# Mutations at the interface of a minibinder with a DUF402 domain-containing protein

A tryptophan on a strand, with an aspartate beside it, marked the site on the target, a DUF402 domain-containing protein. A helix and several loops supplied most of the surrounding surface, which a 94-residue minibinder met mainly through its first and third helices.

Target sequence: MTDRPAPGTRLTFRWRKWNGAPHWEHDCVYLGGDRWGDWFGQSAGWRSHRPGRDMRAETANVTLLPPSGDYALTLNRDHPRRVFVYIDLAWDLRWAENGEPEGVDMDLDVVRADDGRGIWIDDRDEWDEHRVAYGYPPHVVAHLEALAVDLEARVRAAEAPFDETTAGAWLAVLSRLEP

Starting binder sequence: MNEEEKKEFEKEIISLLAEFYILHVKFYVAYSASPGNEELKEEARETYEEAVEVYNKIKSLVEKYPQYVTPKIKWIYENVERQVKTMKELVKQL

Structure prediction before any mutation:
Amino acid sequence: MTDRPAPGTRLTFRWRKWNGAPHWEHDCVYLGGDRWGDWFGQSAGWRSHRPGRDMRAETANVTLLPPSGDYALTLNRDHPRRVFVYIDLAWDLRWAENGEPEGVDMDLDVVRADDGRGIWIDDRDEWDEHRVAYGYPPHVVAHLEALAVDLEARVRAAEAPFDETTAGAWLAVLSRLEP
Amino acid sequence: MNEEEKKEFEKEIISLLAEFYILHVKFYVAYSASPGNEELKEEARETYEEAVEVYNKIKSLVEKYPQYVTPKIKWIYENVERQVKTMKELVKQL
Repeated sequence: MTDRPAPGTRLTFRWRKWNGAPHWEHDCVYLGGDRWGDWFGQSAGWRSHRPGRDMRAETANVTLLPPSGDYALTLNRDHPRRVFVYIDLAWDLRWAENGEPEGVDMDLDVVRADDGRGIWIDDRDEWDEHRVAYGYPPHVVAHLEALAVDLEARVRAAEAPFDETTAGAWLAVLSRLEP
Repeated sequence: MNEEEKKEFEKEIISLLAEFYILHVKFYVAYSASPGNEELKEEARETYEEAVEVYNKIKSLVEKYPQYVTPKIKWIYENVERQVKTMKELVKQL
């Protein structure tokens, strides 16, 4: 991996929709990288916003940008709705030319909640609507549907990096960088 | 403009893109499980080489018929280029 910013550098993690429309933007801090990719963190109270909605992170969380560029993995500390794993299926997720992470939110999510709801693929109805409305290419659709199933299985198996040990390590890095 | 030629281009490019992304999945499945496993490291290397072969076919087709490359095809082709570069760097680290 080449020129990354120093750990602790403040960045914005930017999502777009397939048509280029703005989506979620998350104030975050770069934590560093490992063999899984690059990690970013949000402390509780940090801003996340999109057109029509402005929120604060409810809990400390860390997000992985993997080299495959087709999902983002978020791991939460003590989420109020008990969501431990939240995976956004993505397209072209990468370091943009401005030096900040950017990608296309592709609607499907893989979620693990520790409150009895378990592990599931979320937002299939939104996915079905948007793939028609935005005209997702058939090979992109096939790829991401297969990927969502694979990710759900890996979350269920608690494989790294979807496990509590990886989460604890990066959440500790985030805690050390908090002002 | 040759309508039969354009139809063949579209059919061929879609097929090659589908093949590439099948290899992309195969690569990352092998790569992510490869620490401590020489067989999976070799599978990742072999899959990368297959992906490069498919990429070279896509590249040749795009270069031969640039008049048929729509902005949508161009955007996806740029993703293919980035993915090949990324896989190459990861293979070097195996």

All structures, and every rise or fall in binding, were computed and not checked by experiment. Each mutant was compared with its parent, the best design at that point.

## Leu17Ile

Leu17, in binder helix 1, rested against target His139. Predicted affinity fell sharply with isoleucine, and the mutant could not be placed reliably on the target. The two side chains are isomers, so shape was the likely cause: isoleucine branches closer to the backbone and is less suited to a helix.

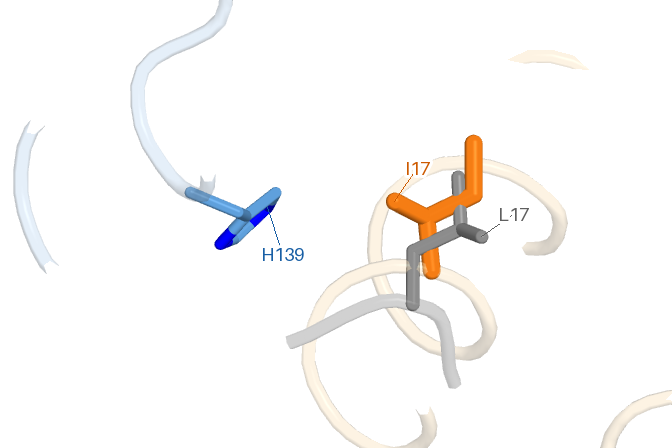
Leu17Ile beside target His139, with the old side chain in gray, the new one in orange and target residues in blue. Throughout, dashed lines are the polar contacts of just the one model drawn; the description keeps to bonds found in a majority of the models.

## Arg82Lys

Arg82, in binder helix 3, formed a salt bridge with target Asp92 and lay against Arg94 despite their like charges. Computed binding went down steeply with lysine. No dependable bound model emerged, suggesting that charge alone could not replace arginine's flat guanidinium group, which can both stack and donate several hydrogen bonds.

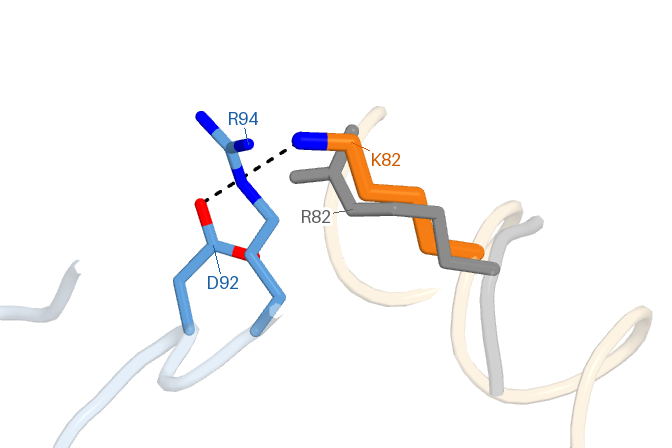
Arg82Lys with target Asp92 and Arg94.

## Lys72Leu

Binder Lys72, in helix 3, only grazed target Gly135. Leucine increased predicted affinity and was carried forward. It settled against target Trp18 and Pro137, whose rings probably suited a hydrophobic neighbor better than a charged one.

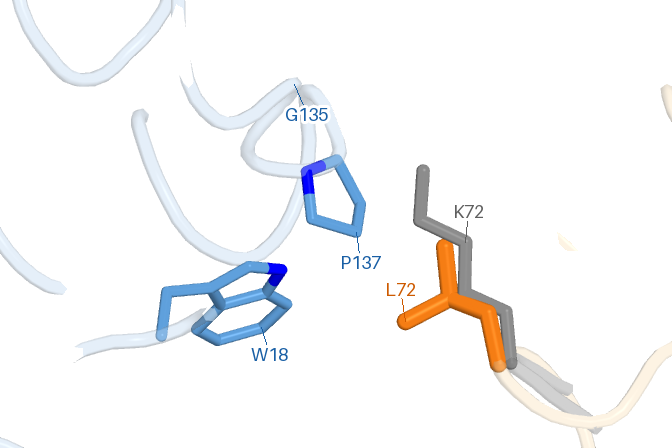
Lys72Leu with target Trp18, Gly135 and Pro137.

## Leu72Met

The parent's Leu72, in contact with target Trp18 and Pro137, was next changed to methionine. Predicted affinity was essentially unchanged, and leucine stayed. Methionine reached the same residues, so this patch appeared to accept either nonpolar shape.

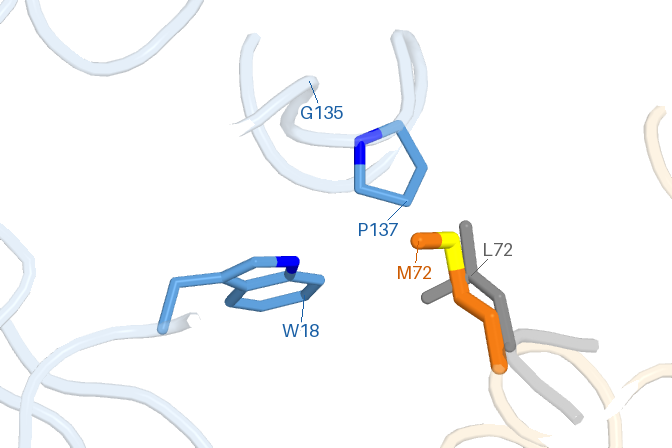
Leu72Met with target Trp18, Gly135 and Pro137.

## Val25Phe

Val25, in binder helix 1, scarcely reached target His143. With phenylalanine, predicted affinity rose markedly, and the mutant became the parent. The ring lay against Ala146, Leu147 and Asp150 on the target helix, probably covering surface that valine was too short to bury. Elsewhere, binder Gln83 gained a hydrogen bond to the backbone of target Pro67 and contact with Ser68.

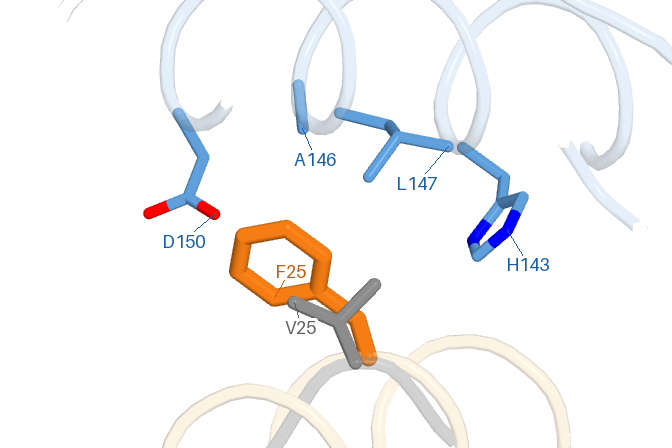
Val25Phe with target His143, Ala146, Leu147 and Asp150.

## Leu72Met alongside Phe25

Methionine was tried again at binder position 72, where leucine now leaned on target Pro137. Computed binding held level, so the parent was retained. Methionine touched target Trp18 as well as Pro137, but the added contact brought no evident benefit.

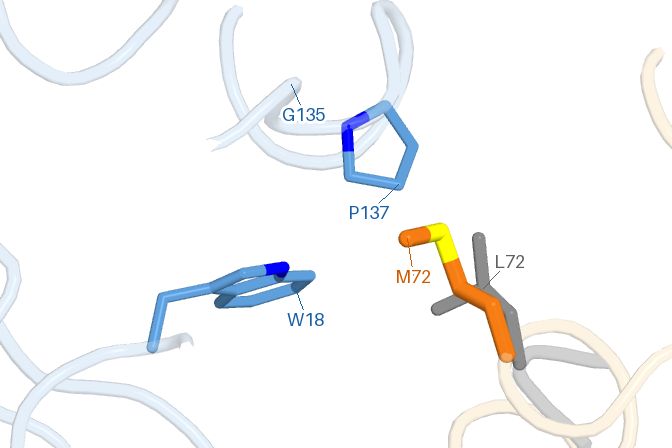
Leu72Met in the Phe25 parent, with target Trp18, Gly135 and Pro137.

## Pro35Lys

Pro35, in the binder loop after helix 1, lay against target Arg35. Lysine made little difference to predicted affinity and was not adopted. It kept that contact, although the backbone of binder Tyr31 lost a hydrogen bond to Arg35. The position did not seem to require proline's ring.

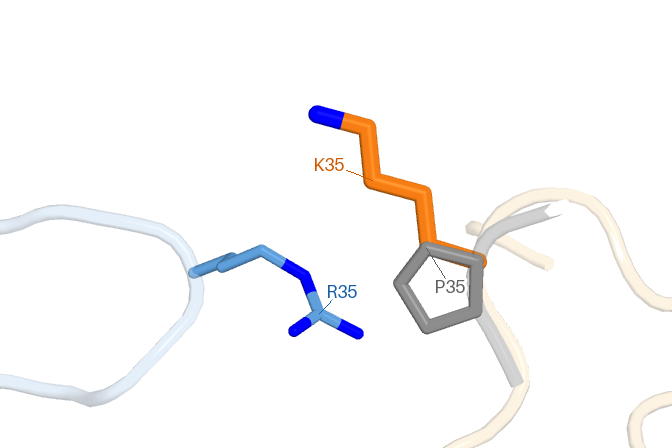
Binder Pro35Lys beside target Arg35.

## His24Phe

His24, in binder helix 1, touched target Ser68 and hydrogen-bonded to its backbone. Phenylalanine was expected to hurt binding severely, and histidine stayed. The mutant had no reliable placement, plausibly because a phenyl ring cannot offer a hydrogen bond to the polar backbone of this loop.

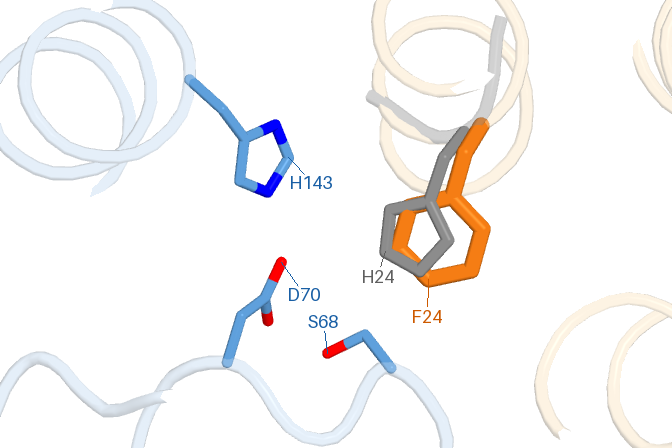
His24Phe laid onto the parent's pose, with target Ser68, Asp70 and His143.

## Gln83Asp and Leu90Tyr

Two residues of binder helix 3 changed together: Gln83, which hydrogen-bonded to the backbone of target Pro67 and Ser68, and Leu90, which rested on Pro67. Predicted affinity decreased greatly, and no convincing complex was obtained. Aspartate is shorter than glutamine and lacks its hydrogen-bond donor, while tyrosine may have crowded Pro67. Either mutation could have been responsible.

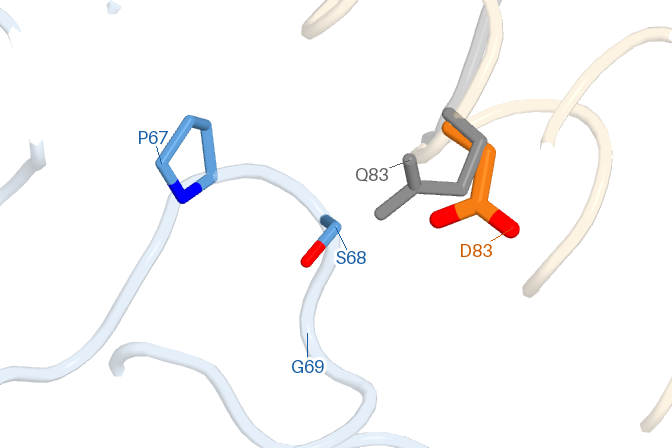
Gln83Asp laid onto the parent's pose, with target Pro67, Ser68 and Gly69.

## Ile76His

Binder Ile76, in helix 3, made only light contact with target Pro137 and His139 in this parent. Histidine sent computed binding far down and left the bound position uncertain. The light contacts did not explain so large a loss, though a rigid, polar ring may have fitted poorly where a nonpolar chain had been.

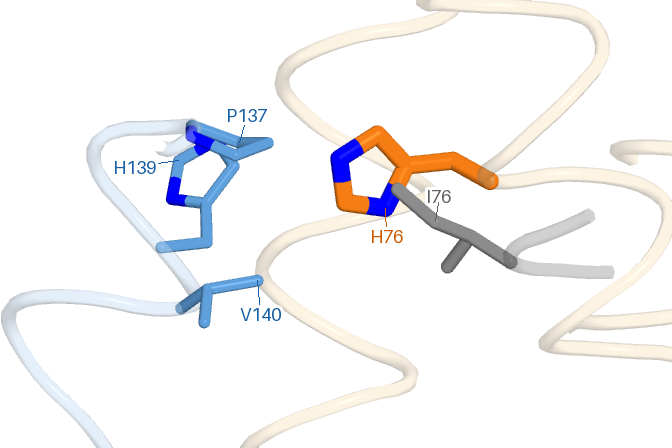
Ile76His with target Pro137, His139 and Val140.

## Ser32Tyr

Ser32, late in binder helix 1, brushed target Arg35, Trp36 and Arg154. A large fall in predicted affinity followed the change to tyrosine. No trustworthy binding arrangement was found, possibly because the space among these long target side chains could not hold an aromatic ring.

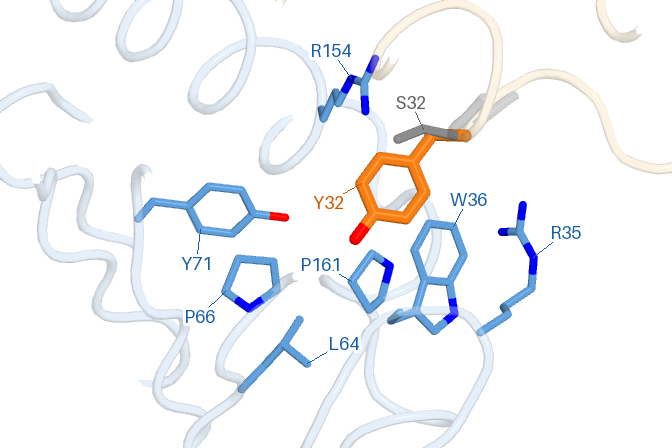
Ser32Tyr laid onto the parent's pose, with target residues including Arg35, Trp36 and Arg154.

## Tyr28Phe and Glu89Val

Binder Tyr28, in helix 1, lay on target Pro67 and Ser68, while binder Glu89, in helix 3, touched target Met1. Together, the changes to phenylalanine and valine were expected to hurt binding greatly. The binder shifted, and neither new residue held a stable contact. Its His24 and Gln83 also lost their hydrogen bonds to the backbone of Ser68 and Pro67, respectively. The tyrosine hydroxyl may have mattered, but its loss was not tested alone.

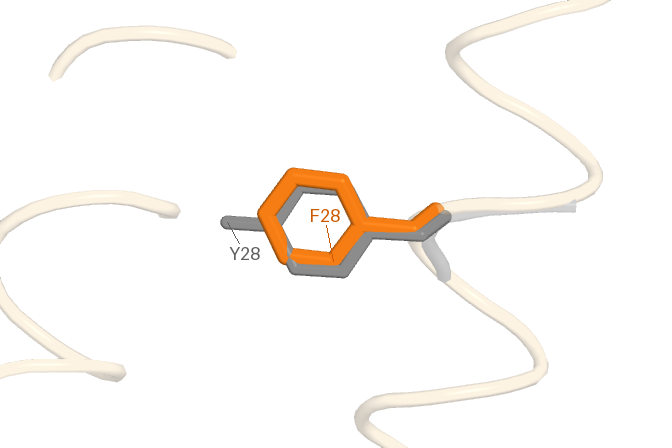
Tyr28Phe with the parent laid onto the new pose, where no target residue was near enough to draw.

## His24Ser and Thr86Leu

This mutant replaced binder His24, hydrogen-bonded to the backbone of target Ser68, and binder Thr86, which met target Pro67 from helix 3. Computed binding went down substantially. The binder sat differently, with Ser24 just reaching target Ala142 and Leu86 against target Pro138. Altering both contacts probably loosened its hold on the Pro67–Ser68 loop, though the two effects could not be separated.

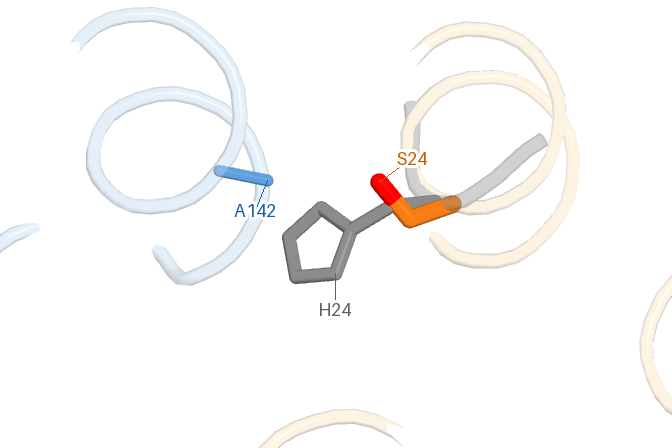
His24Ser with the parent laid onto the new pose, beside target Ala142.

## Asn79His

Asn79, in binder helix 3, hydrogen-bonded to target Asp92. With histidine, predicted affinity stayed about the same, and asparagine was kept. His79 lay against target Trp91 and Asp92, and binder Phe25 gained contact with target His143. These gains may have been offset, since binder His24 and Gln83 lost hydrogen bonds to the target's Pro67–Ser68 backbone and binder Leu72 left target Pro137.

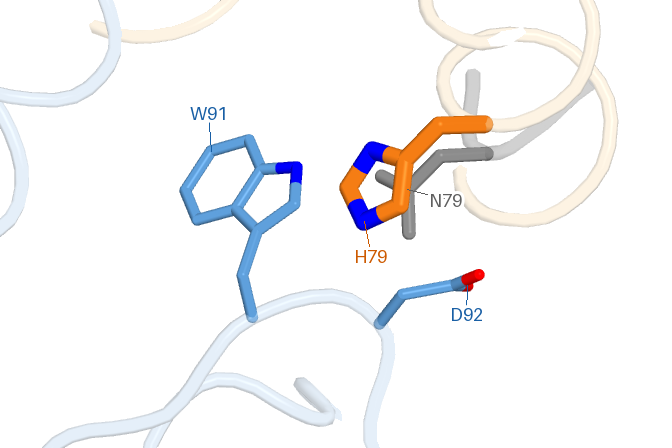
Asn79His with target Trp91 and Asp92.

## Ser34Arg

Ser34, at the end of binder helix 1, made glancing contact with target Arg35. Arginine decreased predicted affinity and was set aside. It engaged Arg35 no more closely, and the backbone of binder Tyr31 lost its hydrogen bond to that residue, perhaps through repulsion between the arginines. Binder Gln83 also lost its bond to target Pro67 and its packing against Ser68.

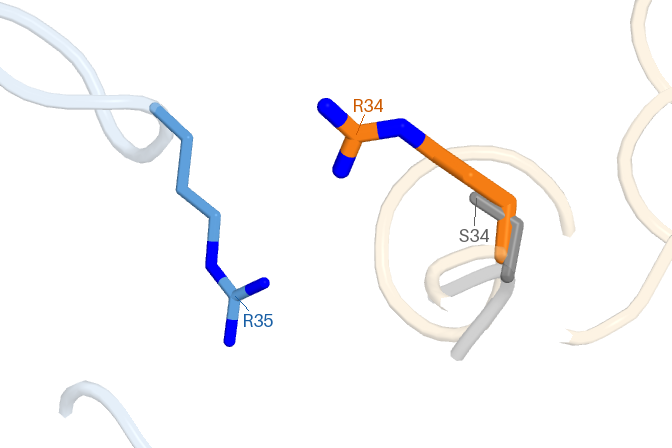
Ser34Arg beside target Arg35.

## Ser32Asn and Ile76Met

Both replaced binder residues were loosely engaged, Ser32 with target Arg35, Trp36 and Arg154, and Ile76 with target Pro137 and His139. Computed binding went up, and both mutations were carried forward. Asn32 made a backbone hydrogen bond with Arg35 and rested on Trp36. Met76 reached target Trp18, Trp91 and His139, while binder Phe25 added contact with target His143. A modest polar residue by the loop and a flexible nonpolar one among aromatic rings were both plausible contributors, but neither was tested alone.

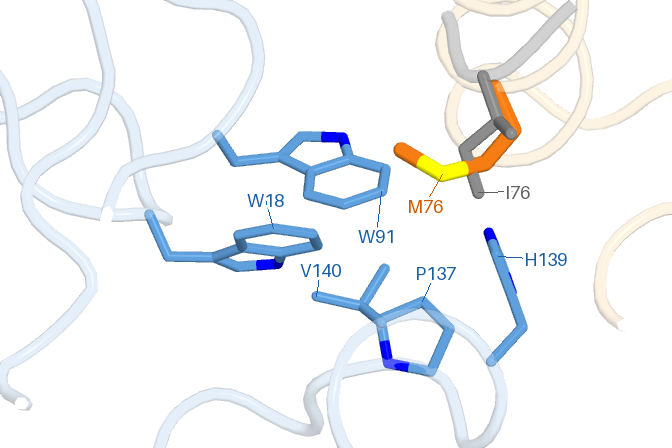
Ile76Met with target Trp18, Trp91, Pro137, His139 and Val140.

## Phe25Trp and Leu72Lys

Binder Phe25, which covered target His143, Leu147 and Asp150, became tryptophan, and binder Leu72, on target Pro137, reverted to lysine. Predicted affinity fell steeply. Trp25 retained only His143, and Lys72 merely skimmed target Tyr134 and Gly135. Binder Met76 traded target Trp91 for Pro137, while binder Tyr31 and Gln83 lost hydrogen bonds to target Arg35 and Pro67. The reversion undid an earlier gain and probably contributed, so the cost of the larger ring remained uncertain.

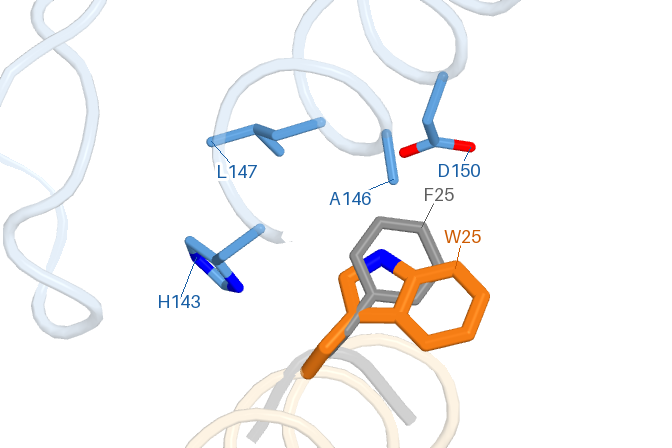
Phe25Trp with target His143, Ala146, Leu147 and Asp150.

## Val25Phe, Ser32Asn, Lys72Leu and Ile76Met combined

The best design carried these four mutations. Its predicted affinity was far above that of the starting binder, and its interface was modelled with confidence.

Final binder sequence: MNEEEKKEFEKEIISLLAEFYILHFKFYVAYNASPGNEELKEEARETYEEAVEVYNKIKSLVEKYPQYVTPLIKWMYENVERQVKTMKELVKQL

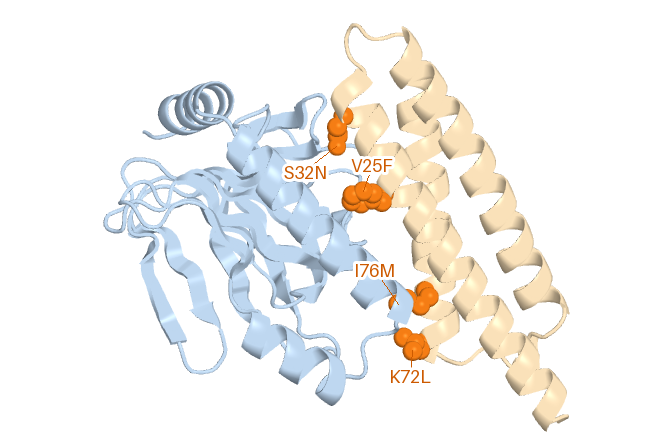
The final complex, with the target in pale blue, the binder in pale orange and the side chains that differ from the start as orange spheres.

## What the predictions favored

The predictions favored nonpolar side chains that reached the target's helix and aromatic patch. Phenylalanine at binder position 25, against target His143, Leu147 and Asp150, gave the largest gain. Leucine or methionine suited position 72, near target Pro137. Methionine at 76, among target Trp18, Trp91 and His139, was favored together with asparagine at 32.

They also favored keeping the polar anchors: binder Arg82 against target Asp92, and binder His24 and Gln83 on the backbone of the target's Pro67–Ser68 loop. Binder Tyr28, Thr86 and Leu90 surrounded that loop, although these and Gln83 were changed only in double mutants. Binder Trp75 contacted target Trp18, Trp91, Asp92 and Val104 but was never varied. Binder positions 35 and 79 tolerated lysine and histidine, respectively.

The single changes predicted to weaken binding, and so best avoided, were a β-branched isoleucine at binder position 17, a nonpolar ring at 24, a bulky ring at 32, arginine at 34, a polar ring at 76 and lysine at 82.